User: The target is the DNA-protecting protein DprA from unclassified Elusimicrobiota: MFNELKAKVLLNMIPEIGSIRANNLLTHFGSAAAVLESNINELQSVEDIGPGLAKKIIEGREKIDIEKELDCAKKSGVEIIVSDSQKYPPQLKVISDPPIVIYAWGKFVPDDIFSVAMVGTRKPTSYGLIVVEKLTKEFSEMNVTVVSGLARGIDTKAHWTAIKSGGRTIAVLGNGLNRYYPPENSRLEKVIAENSGVVLSEFPMNVSPDRSNFPRRNRLIAALSLGTIVVEGDEKSGALITARCSVEQGKDVFAVPGSIFSKYSRGPHRLIKYGAKLVESAEDIVEEISVLAEQIKKGTKERKKSREELPLLNSLEKDILSDIEGQPEGMSIDKLQELTKRRFSELSEPLISLEMKGLIKSIPGKAYVKI

The starting design is a 68-residue minibinder: MTAEERVRARQEAFSEAFLAMLRFSPRFQALSEGEQERTVRALRRYVPRAYPRNMRILRRRQADDRRR

Computed backbone of the complex, before any changes:
Amino acid sequence: MFNELKAKVLLNMIPEIGSIRANNLLTHFGSAAAVLESNINELQSVEDIGPGLAKKIIEGREKIDIEKELDCAKKSGVEIIVSDSQKYPPQLKVISDPPIVIYAWGKFVPDDIFSVAMVGTRKPTSYGLIVVEKLTKEFSEMNVTVVSGLARGIDTKAHWTAIKSGGRTIAVLGNGLNRYYPPENSRLEKVIAENSGVVLSEFPMNVSPDRSNFPRRNRLIAALSLGTIVVEGDEKSGALITARCSVEQGKDVFAVPGSIFSKYSRGPHRLIKYGAKLVESAEDIVEEISVLAEQIKKGTKERKKSREELPLLNSLEKDILSDIEGQPEGMSIDKLQELTKRRFSELSEPLISLEMKGLIKSIPGKAYVKI
Amino acid sequence: MTAEERVRARQEAFSEAFLAMLRFSPRFQALSEGEQERTVRALRRYVPRAYPRNMRILRRRQADDRRR
Repeated sequence: MFNELKAKVLLNMIPEIGSIRANNLLTHFGSAAAVLESNINELQSVEDIGPGLAKKIIEGREKIDIEKELDCAKKSGVEIIVSDSQKYPPQLKVISDPPIVIYAWGKFVPDDIFSVAMVGTRKPTSYGLIVVEKLTKEFSEMNVTVVSGLARGIDTKAHWTAIKSGGRTIAVLGNGLNRYYPPENSRLEKVIAENSGVVLSEFPMNVSPDRSNFPRRNRLIAALSLGTIVVEGDEKSGALITARCSVEQGKDVFAVPGSIFSKYSRGPHRLIKYGAKLVESAEDIVEEISVLAEQIKKGTKERKKSREELPLLNSLEKDILSDIEGQPEGMSIDKLQELTKRRFSELSEPLISLEMKGLIKSIPGKAYVKI
Repeated sequence: MTAEERVRARQEAFSEAFLAMLRFSPRFQALSEGEQERTVRALRRYVPRAYPRNMRILRRRQADDRRR
């Protein structure tokens, strides 16, 4: 009766069926179409599906106008991406409670995988706004996508700064894409979707903003990023929810320090006391995210070398430099001998030459690092 | 599964998903074979580096939640 795309969209529209329950139903029945074709007794065999929810599923398949939802999305330029689509971001598929449907206004690009989440209070200080602007500009100049929640305050500043810096940004909403919240960000949504990134929601098109939806949305902000940066917030800030999601998803959390006299330092300072890295720059963040550091260091070195006169290197010097570059934490003489299959007597002159040319530096323990 | 085992499983799943996506990245595709190998190694180093910090944060948050 239902094709699987329409069945997933309809299931996602049923009240109180969140991502956990939806995924439990899909696992039990094998498809969303099978869920919608089942009877009330079969539905209740699934964990956390009681008689009330089973009735809502039965009623939903009969009363929800799926064609109206599809038409609303089409008219709004919004793409519906179900969880088994090739377009579904793999980063979302691997979290504990992946959405069965996402709505996207704008288009992902493959390099959006190089991303960080920027989050914080809805009422930042001037300091917080300056920090967000500094960090976001640095990330955008590195072609790192900035993910946030389109909320007032830190989120809004992050999005606008990414746009003004020529970068990409992703906004994850706690409401349907046919709603505008906060209302003052409706223009920001359009600019992101049309020019600078993606506006994303797991919620049906006409779902209103709701206090319960914003904490749930934060798991997707974390999922789409390599790590989460908390700028300002008190102990109850929603930004701390995003930080928790990042940790639970196996990703890093970073916190910007503030004055001990500001209540908006309490959230970041709590994270630092728990073990999150105190950060003052994008470089502080990038050095902890090895895959991002590798991409950025490569680009910087190539621009630097193309603008400067490059020294001549013989083939052995090139090999040694390449091996040292492969070990950013430092290359010991013993490891270098192993990799090159050369004795120390063969390596000493090339290493001196590379050091004299300013390409490597010796460090304690008879080791070398690339400058 | 313990909380520790769940975080490690998620890190492994994330690493595999990221590797799959990396192949479609223009930044990655433009790299030499050697540079691509270094990038994959950098991804694998990231997962073990983050784990001790993740576990400290989770344990300390859990301890604070119990005091409420």

How does it sit on the target?

Model: Every structure and outcome here is predicted, and none is measured. The binder's first helix lays Phe14, Phe18, Met21 and Leu22 across a largely nonpolar surface that includes target Pro90, Ile113, Phe114 and Leu226. Binder Ser25, in a loop, and Arg27, in the second helix, meet target Asp111. The third helix runs from target Glu294 past Asp252 to Tyr274. This design is the first parent, and a variant replaces its parent only by ranking higher.

User: Does Phe14Leu + Tyr46His impair binding to the target?

Model: Yes, predicted binding is severely impaired. In the third helix, Tyr46 hydrogen-bonds to the backbone of target Leu226 and Asp252, whereas the shorter histidine only grazes that area. Binder Leu14 keeps target Lys251 but trades Leu226 for Val94. Both swaps give up contact with that leucine, so either could be responsible.

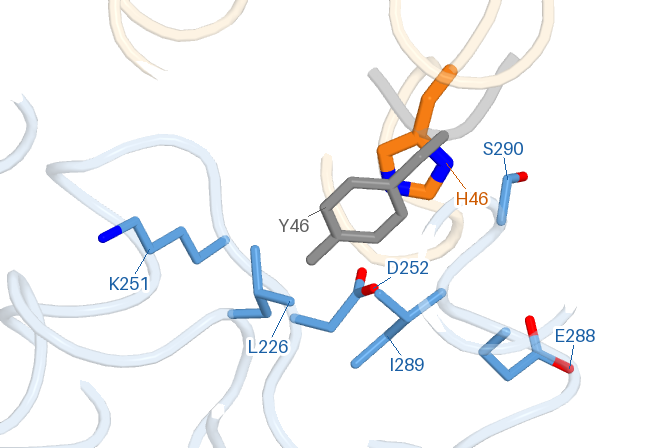
Tyr46His, with the old side chain gray, the new one orange, and target residues including Leu226, Asp252 and Glu288 blue. The close-ups each come from a single predicted structure, whose polar contacts are dashed; the text follows the consensus of the predictions, so the two can differ.

User: Verdict on Met21Thr + Arg27Tyr?

Model: Detrimental, by prediction. Binder Arg27 hydrogen-bonds to the backbone of target Met142 and Asn143 and lies against Asp111. Tyrosine leaves these for target Gln295 and Lys298, perhaps because a neutral ring suits that acidic spot less well. Binder Thr21 keeps target Ile113 but exchanges Pro90 and Gln91 for Pro110.

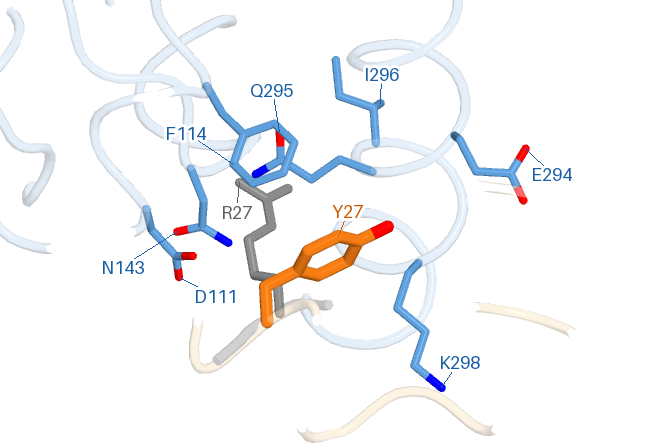
Arg27Tyr with target Asp111, Phe114, Asn143 and Gln295.

User: Does Phe18Leu + Arg27Asn do anything to binding at all?

Model: Yes, it is predicted to weaken it. Binder Phe18 spans target Ile113, Phe114, Leu226 and Val291, while the smaller leucine reaches only Ile113. Binder Asn27 hydrogen-bonds to target Asp111 but lacks arginine's bonds to Met142 and Asn143. The binder also shifts, and shorter reach at either position may contribute.

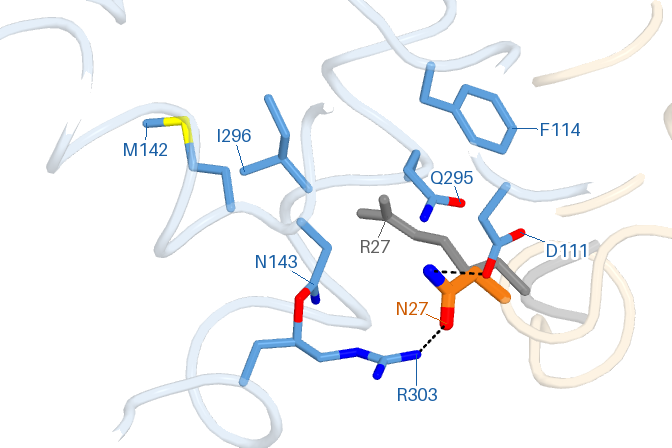
Arg27Asn with target Asp111, Met142 and Asn143.

User: Does Arg10Tyr + Met21Leu impair binding?

Model: No, predicted binding is left intact. In the first helix, Tyr10 loses arginine's hydrogen bond to the backbone of target Glu248 but rests against Ser96, Glu248 and Gln249, which may compensate. Binder Leu21, nonpolar like methionine, covers the same target residues. With no clear gain, neither swap is kept.

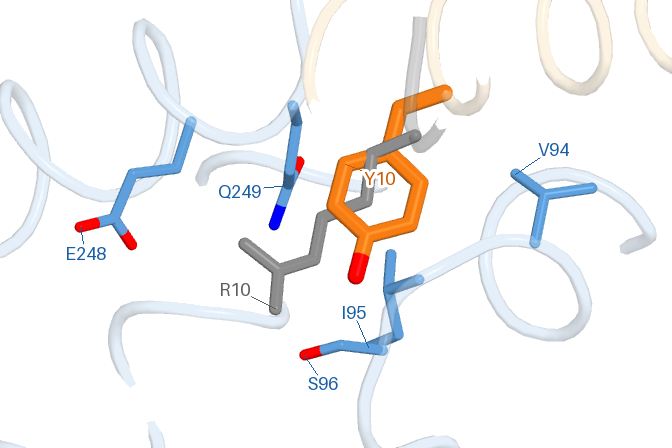
Arg10Tyr with target Ser96, Glu248 and Gln249.

User: Verdict on Arg56Asp + Ile57Ala?

Model: Neutral in the predictions, although the binder shifts. Its Arg56 only brushes the target, so aspartate has little to lose. Binder Ile57 lies against target Val247, Tyr274, Gly275 and Ala276, and alanine retains just Tyr274. The contacts do not explain why that loss is tolerated.

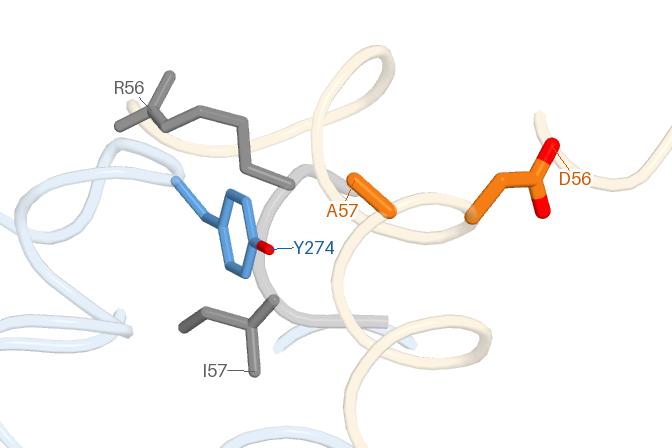
Ile57Ala and Arg56Asp with target Tyr274, the old binder overlaid on the new pose.

User: Does Arg27Val + Arg49His change binding at all?

Model: Yes, it greatly weakens predicted binding. Binder Val27 still touches target Asp111, but its side chain cannot donate hydrogen bonds to the Met142 and Asn143 backbone. In the third helix, His49 loses arginine's bond to target Ser290 and finds no lasting partner. Removing positive charge near acidic target residues plausibly adds to the cost.

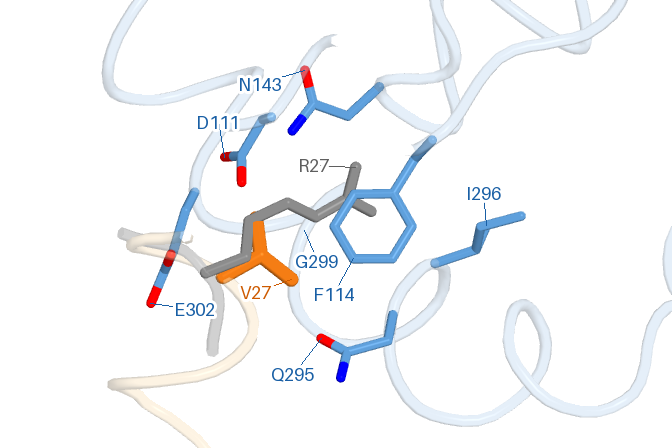
Arg27Val with target Asp111, Asn143 and Gln295.

User: Does Arg38Lys + Arg41His impair binding?

Model: No, binding is expected to stay about the same. Binder Arg38 forms a salt bridge with target Glu294, which lysine hardly reaches, suggesting that this bridge is dispensable. Binder position 41 makes no consistent contact with either side chain. The starting design remains the parent.

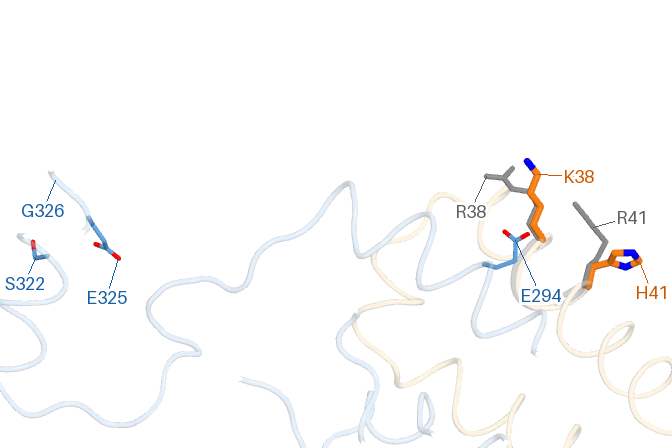
Arg38Lys and Arg41His with target residues including Glu294.

User: Verdict on Met21Ala + Asn54Val?

Model: Beneficial in the predictions, and this variant becomes the parent. In the third helix, Val54 gives up asparagine's hydrogen bond to the backbone of target Lys251 and nestles against Val247, Gly250 and Lys251. A compact nonpolar group may suit that patch better. Binder Ala21 keeps only target Ile113, and neither swap can be credited alone.

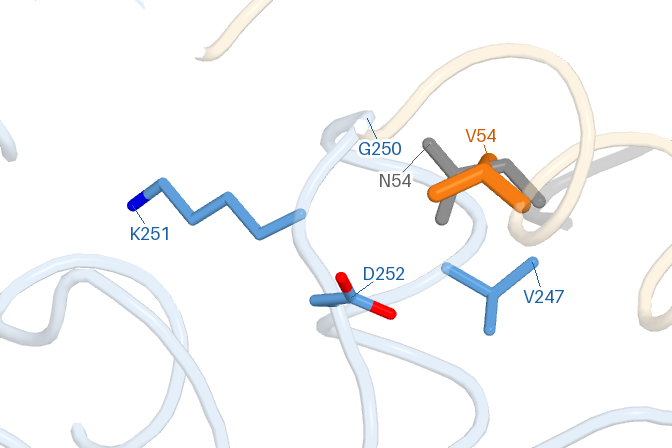
Asn54Val with target Val247, Gly250 and Lys251.

User: Does Leu22Phe + Arg27Lys do anything to binding?

Model: Yes, predicted binding is much weaker. The variant cannot be placed reliably, so its contacts are unknown. In the parent, Leu22 fits against target Ile113 and Phe114, where a ring might crowd. Lysine keeps the charge of binder Arg27 but lacks its branched, hydrogen-bonding tip.

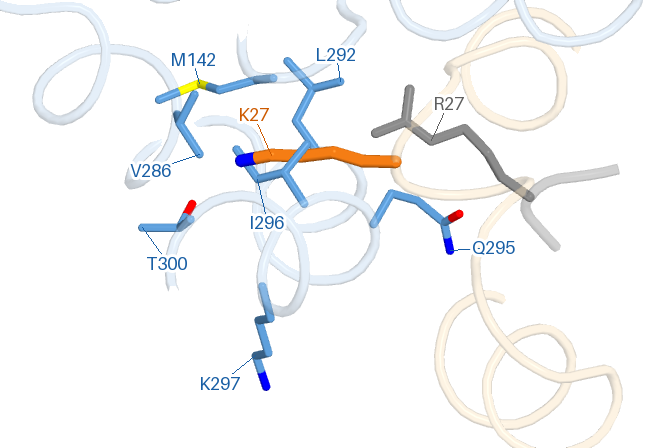
Arg27Lys overlaid on the parent's pose, with target Met142, Gln295 and Ile296.

User: Does Ser25Trp + Arg61Lys impair binding?

Model: Yes, heavily, according to the predictions, and no dependable binding arrangement emerges. The parent's small Ser25 hydrogen-bonds to target Asp111, and tryptophan may not fit in its place. Binder Arg61, late in the third helix, touches target Arg244 and Tyr274 and pairs with Glu248. Lysine looks the milder change, though that is an inference.

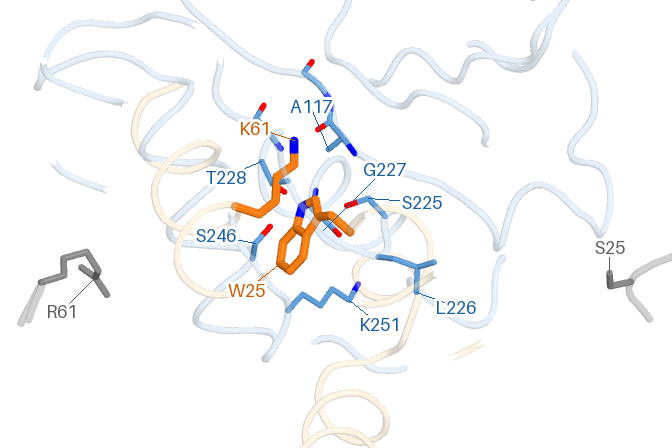
Arg61Lys and Ser25Trp overlaid on the parent's pose, with target Leu226, Ser246 and Lys251.

User: Verdict on Gln11Asn + Arg61Leu?

Model: Neutral, as modelled, so the parent stays. Binder Asn11 still touches target Gly250 but loses glutamine's bond to its backbone. Binder Leu61 remains against target Arg244 and Tyr274. It sheds both the salt bridge to target Glu248 and the like-charge encounter with Arg244, changes that may offset each other.

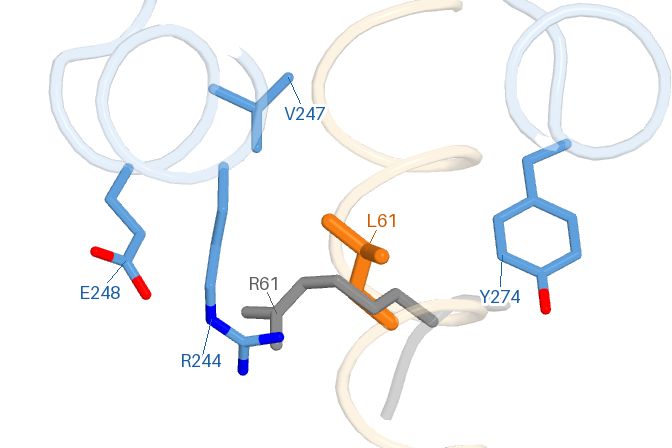
Arg61Leu with target Arg244, Glu248 and Tyr274.

User: Does Ser25Leu + Arg53Lys affect binding at all?

Model: Yes, it sharply weakens predicted binding, leaving no trustworthy pose. Leucine lacks the hydroxyl that binder Ser25 offers target Asp111. In the third helix, Arg53 bridges target Asp252 and Glu288, which lysine may struggle to span. Another poor result with a bulky residue casts suspicion on binder position 25 without isolating it.

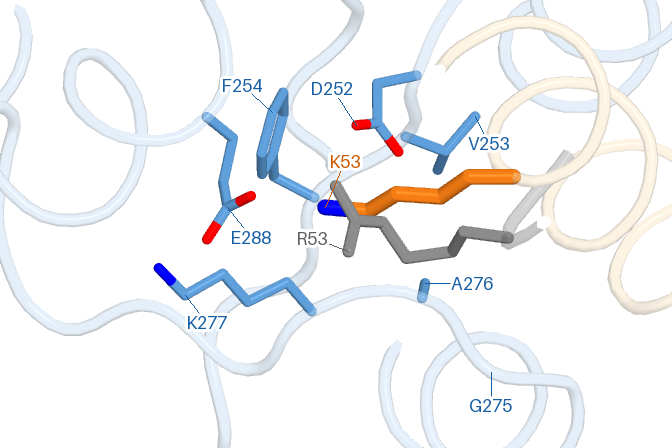
Arg53Lys overlaid on the parent's pose, with target Asp252, Ala276 and Glu288.

User: Does Thr39Val + Arg49Lys impair binding?

Model: Yes, computed binding is impaired. Binder Thr39 hydrogen-bonds to target Gln295, while valine, similar in shape but without a hydroxyl, touches Glu294 instead. Binder Lys49 preserves this parent's salt bridge to target Glu288 but loses the bond to the Glu287 backbone. A new backbone bond to target Asp252 apparently does not make up for these losses.

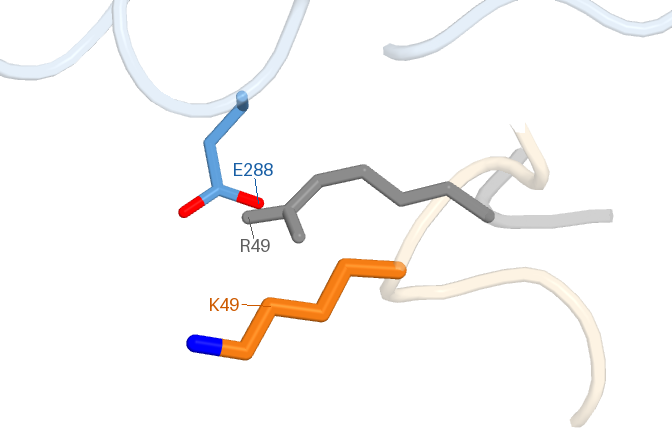
Arg49Lys with target Glu288, the old binder overlaid on the new pose.

User: Verdict on Arg10Thr + Ala42Tyr?

Model: Strongly detrimental, by prediction. Binder Thr10 keeps target Gln249 but loses the bond to the Glu248 backbone. In the third helix, Ala42 sits against target Ser290 and Glu294, and tyrosine keeps only Glu294. Nearby binder Thr39 also loses its bond to target Gln295, so the large ring may disturb how this helix sits.

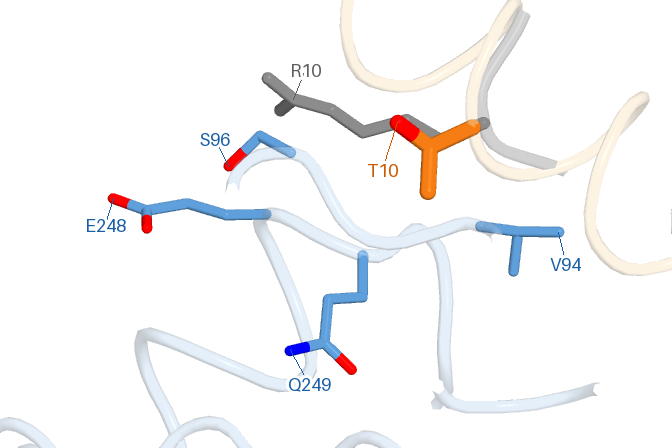
Arg10Thr with target Glu248 and Gln249.

User: Does Ala42Tyr + Arg56Met do anything to binding?

Model: Yes, predicted binding falls steeply, and the placement is too uncertain to read new contacts. Binder Arg56 only skims target Tyr274 and Gly275, and it gives way to aspartate in an earlier, neutral variant. That points to binder Tyr42, shared with the previous variant, as the likelier cause, perhaps through crowding.

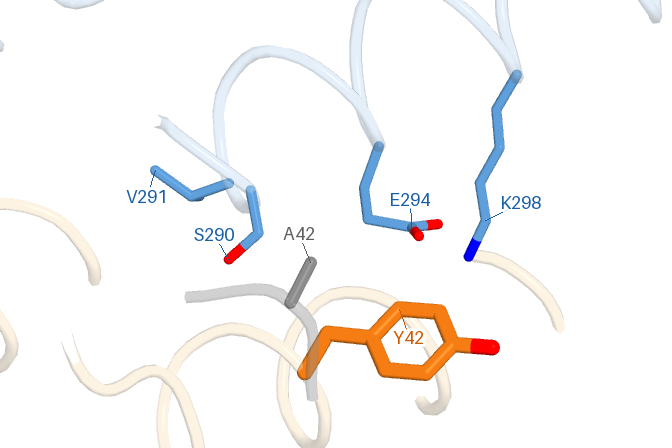
Ala42Tyr with target Ser290, Val291 and Glu294.

User: Does Arg10Glu + Asp64Met impair binding?

Model: Yes, the predicted loss is large. Binder Glu10 loses arginine's bond to the backbone of target Glu248 and brings negative charge toward that acidic residue, which may repel it. Near the end of the third helix, Asp64 hydrogen-bonds to target Tyr274, while methionine makes no stable contact. Either end of this pair could carry the cost.

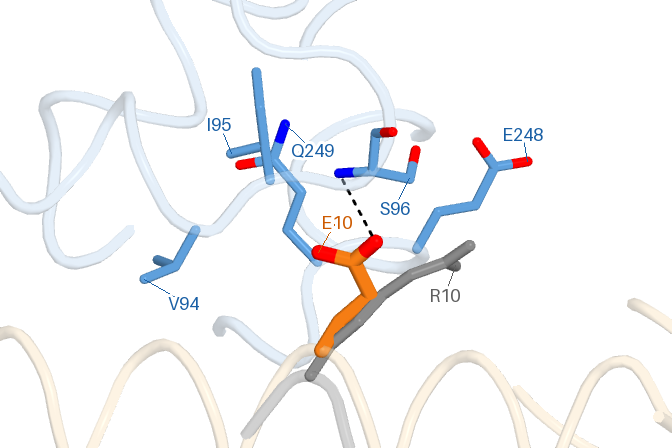
Arg10Glu with target Ser96, Glu248 and Gln249.

User: Verdict on Phe18Tyr + Leu43Phe?

Model: Beneficial, as modelled, and both swaps are carried forward. Binder Tyr18 stays against target Ile113 and Leu226 and adds a hydrogen bond to the Ile113 backbone, while letting go of Phe114 and Val291. Binder Phe43 meets target Val291 as leucine does, with a broader side chain. The new bond, the larger ring or both may account for the gain.

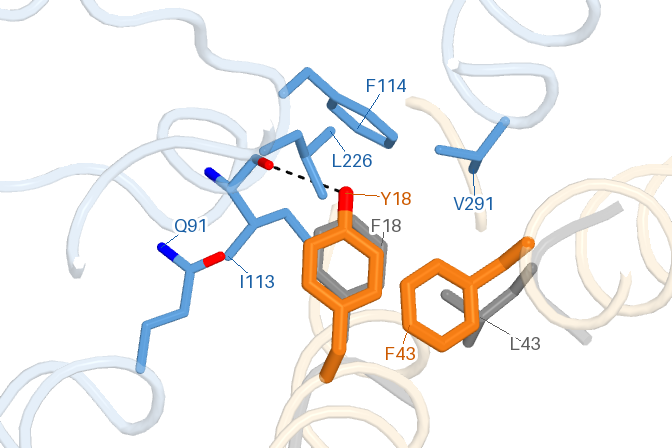
Phe18Tyr and Leu43Phe with target Ile113, Leu226 and Val291.

User: Which design ranks highest overall?

Model: The one carrying Phe18Tyr + Met21Ala + Leu43Phe + Asn54Val, which ranks far above the start and has a confidently predicted interface: MTAEERVRARQEAFSEAYLAALRFSPRFQALSEGEQERTVRAFRRYVPRAYPRVMRILRRRQADDRRR

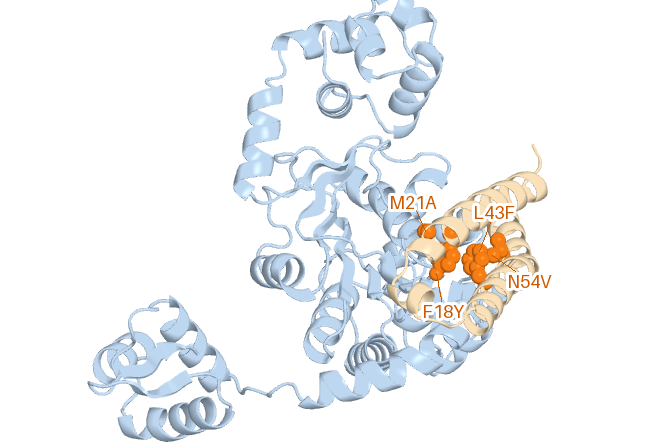
The final complex, with the target pale blue, the binder pale orange and side chains that differ from the start as orange spheres.

User: What does this target want from a binder?

Model: Since the swaps come in pairs, each position's role is inferred. The predictions favor aromatic residues around target Ile113, Leu226 and Val291: binder Phe14, Tyr18, Phe43 and Tyr46, with the tyrosines also bonding to target backbone. They favor nonpolar Val54 beside target Val247, together with a small Ala21 on the binder.

For polar contacts, they favor binder Arg27 near target Asp111 and Asn143, and binder Arg49 and Arg53 near the acidic patch of target Asp252 and Glu288. Small hydrogen-bonding side chains look worth keeping at binder Ser25, Thr39 and Asp64. Binder positions 11, 38, 41, 56, 57 and 61 appear more forgiving, and position 10 accepts arginine or tyrosine.

The predictions disfavor bulk at binder positions 25 and 42, smaller replacements for the aromatics at 14, 18 and 46, an acid at 10, and every replacement tried for Arg27, even lysine.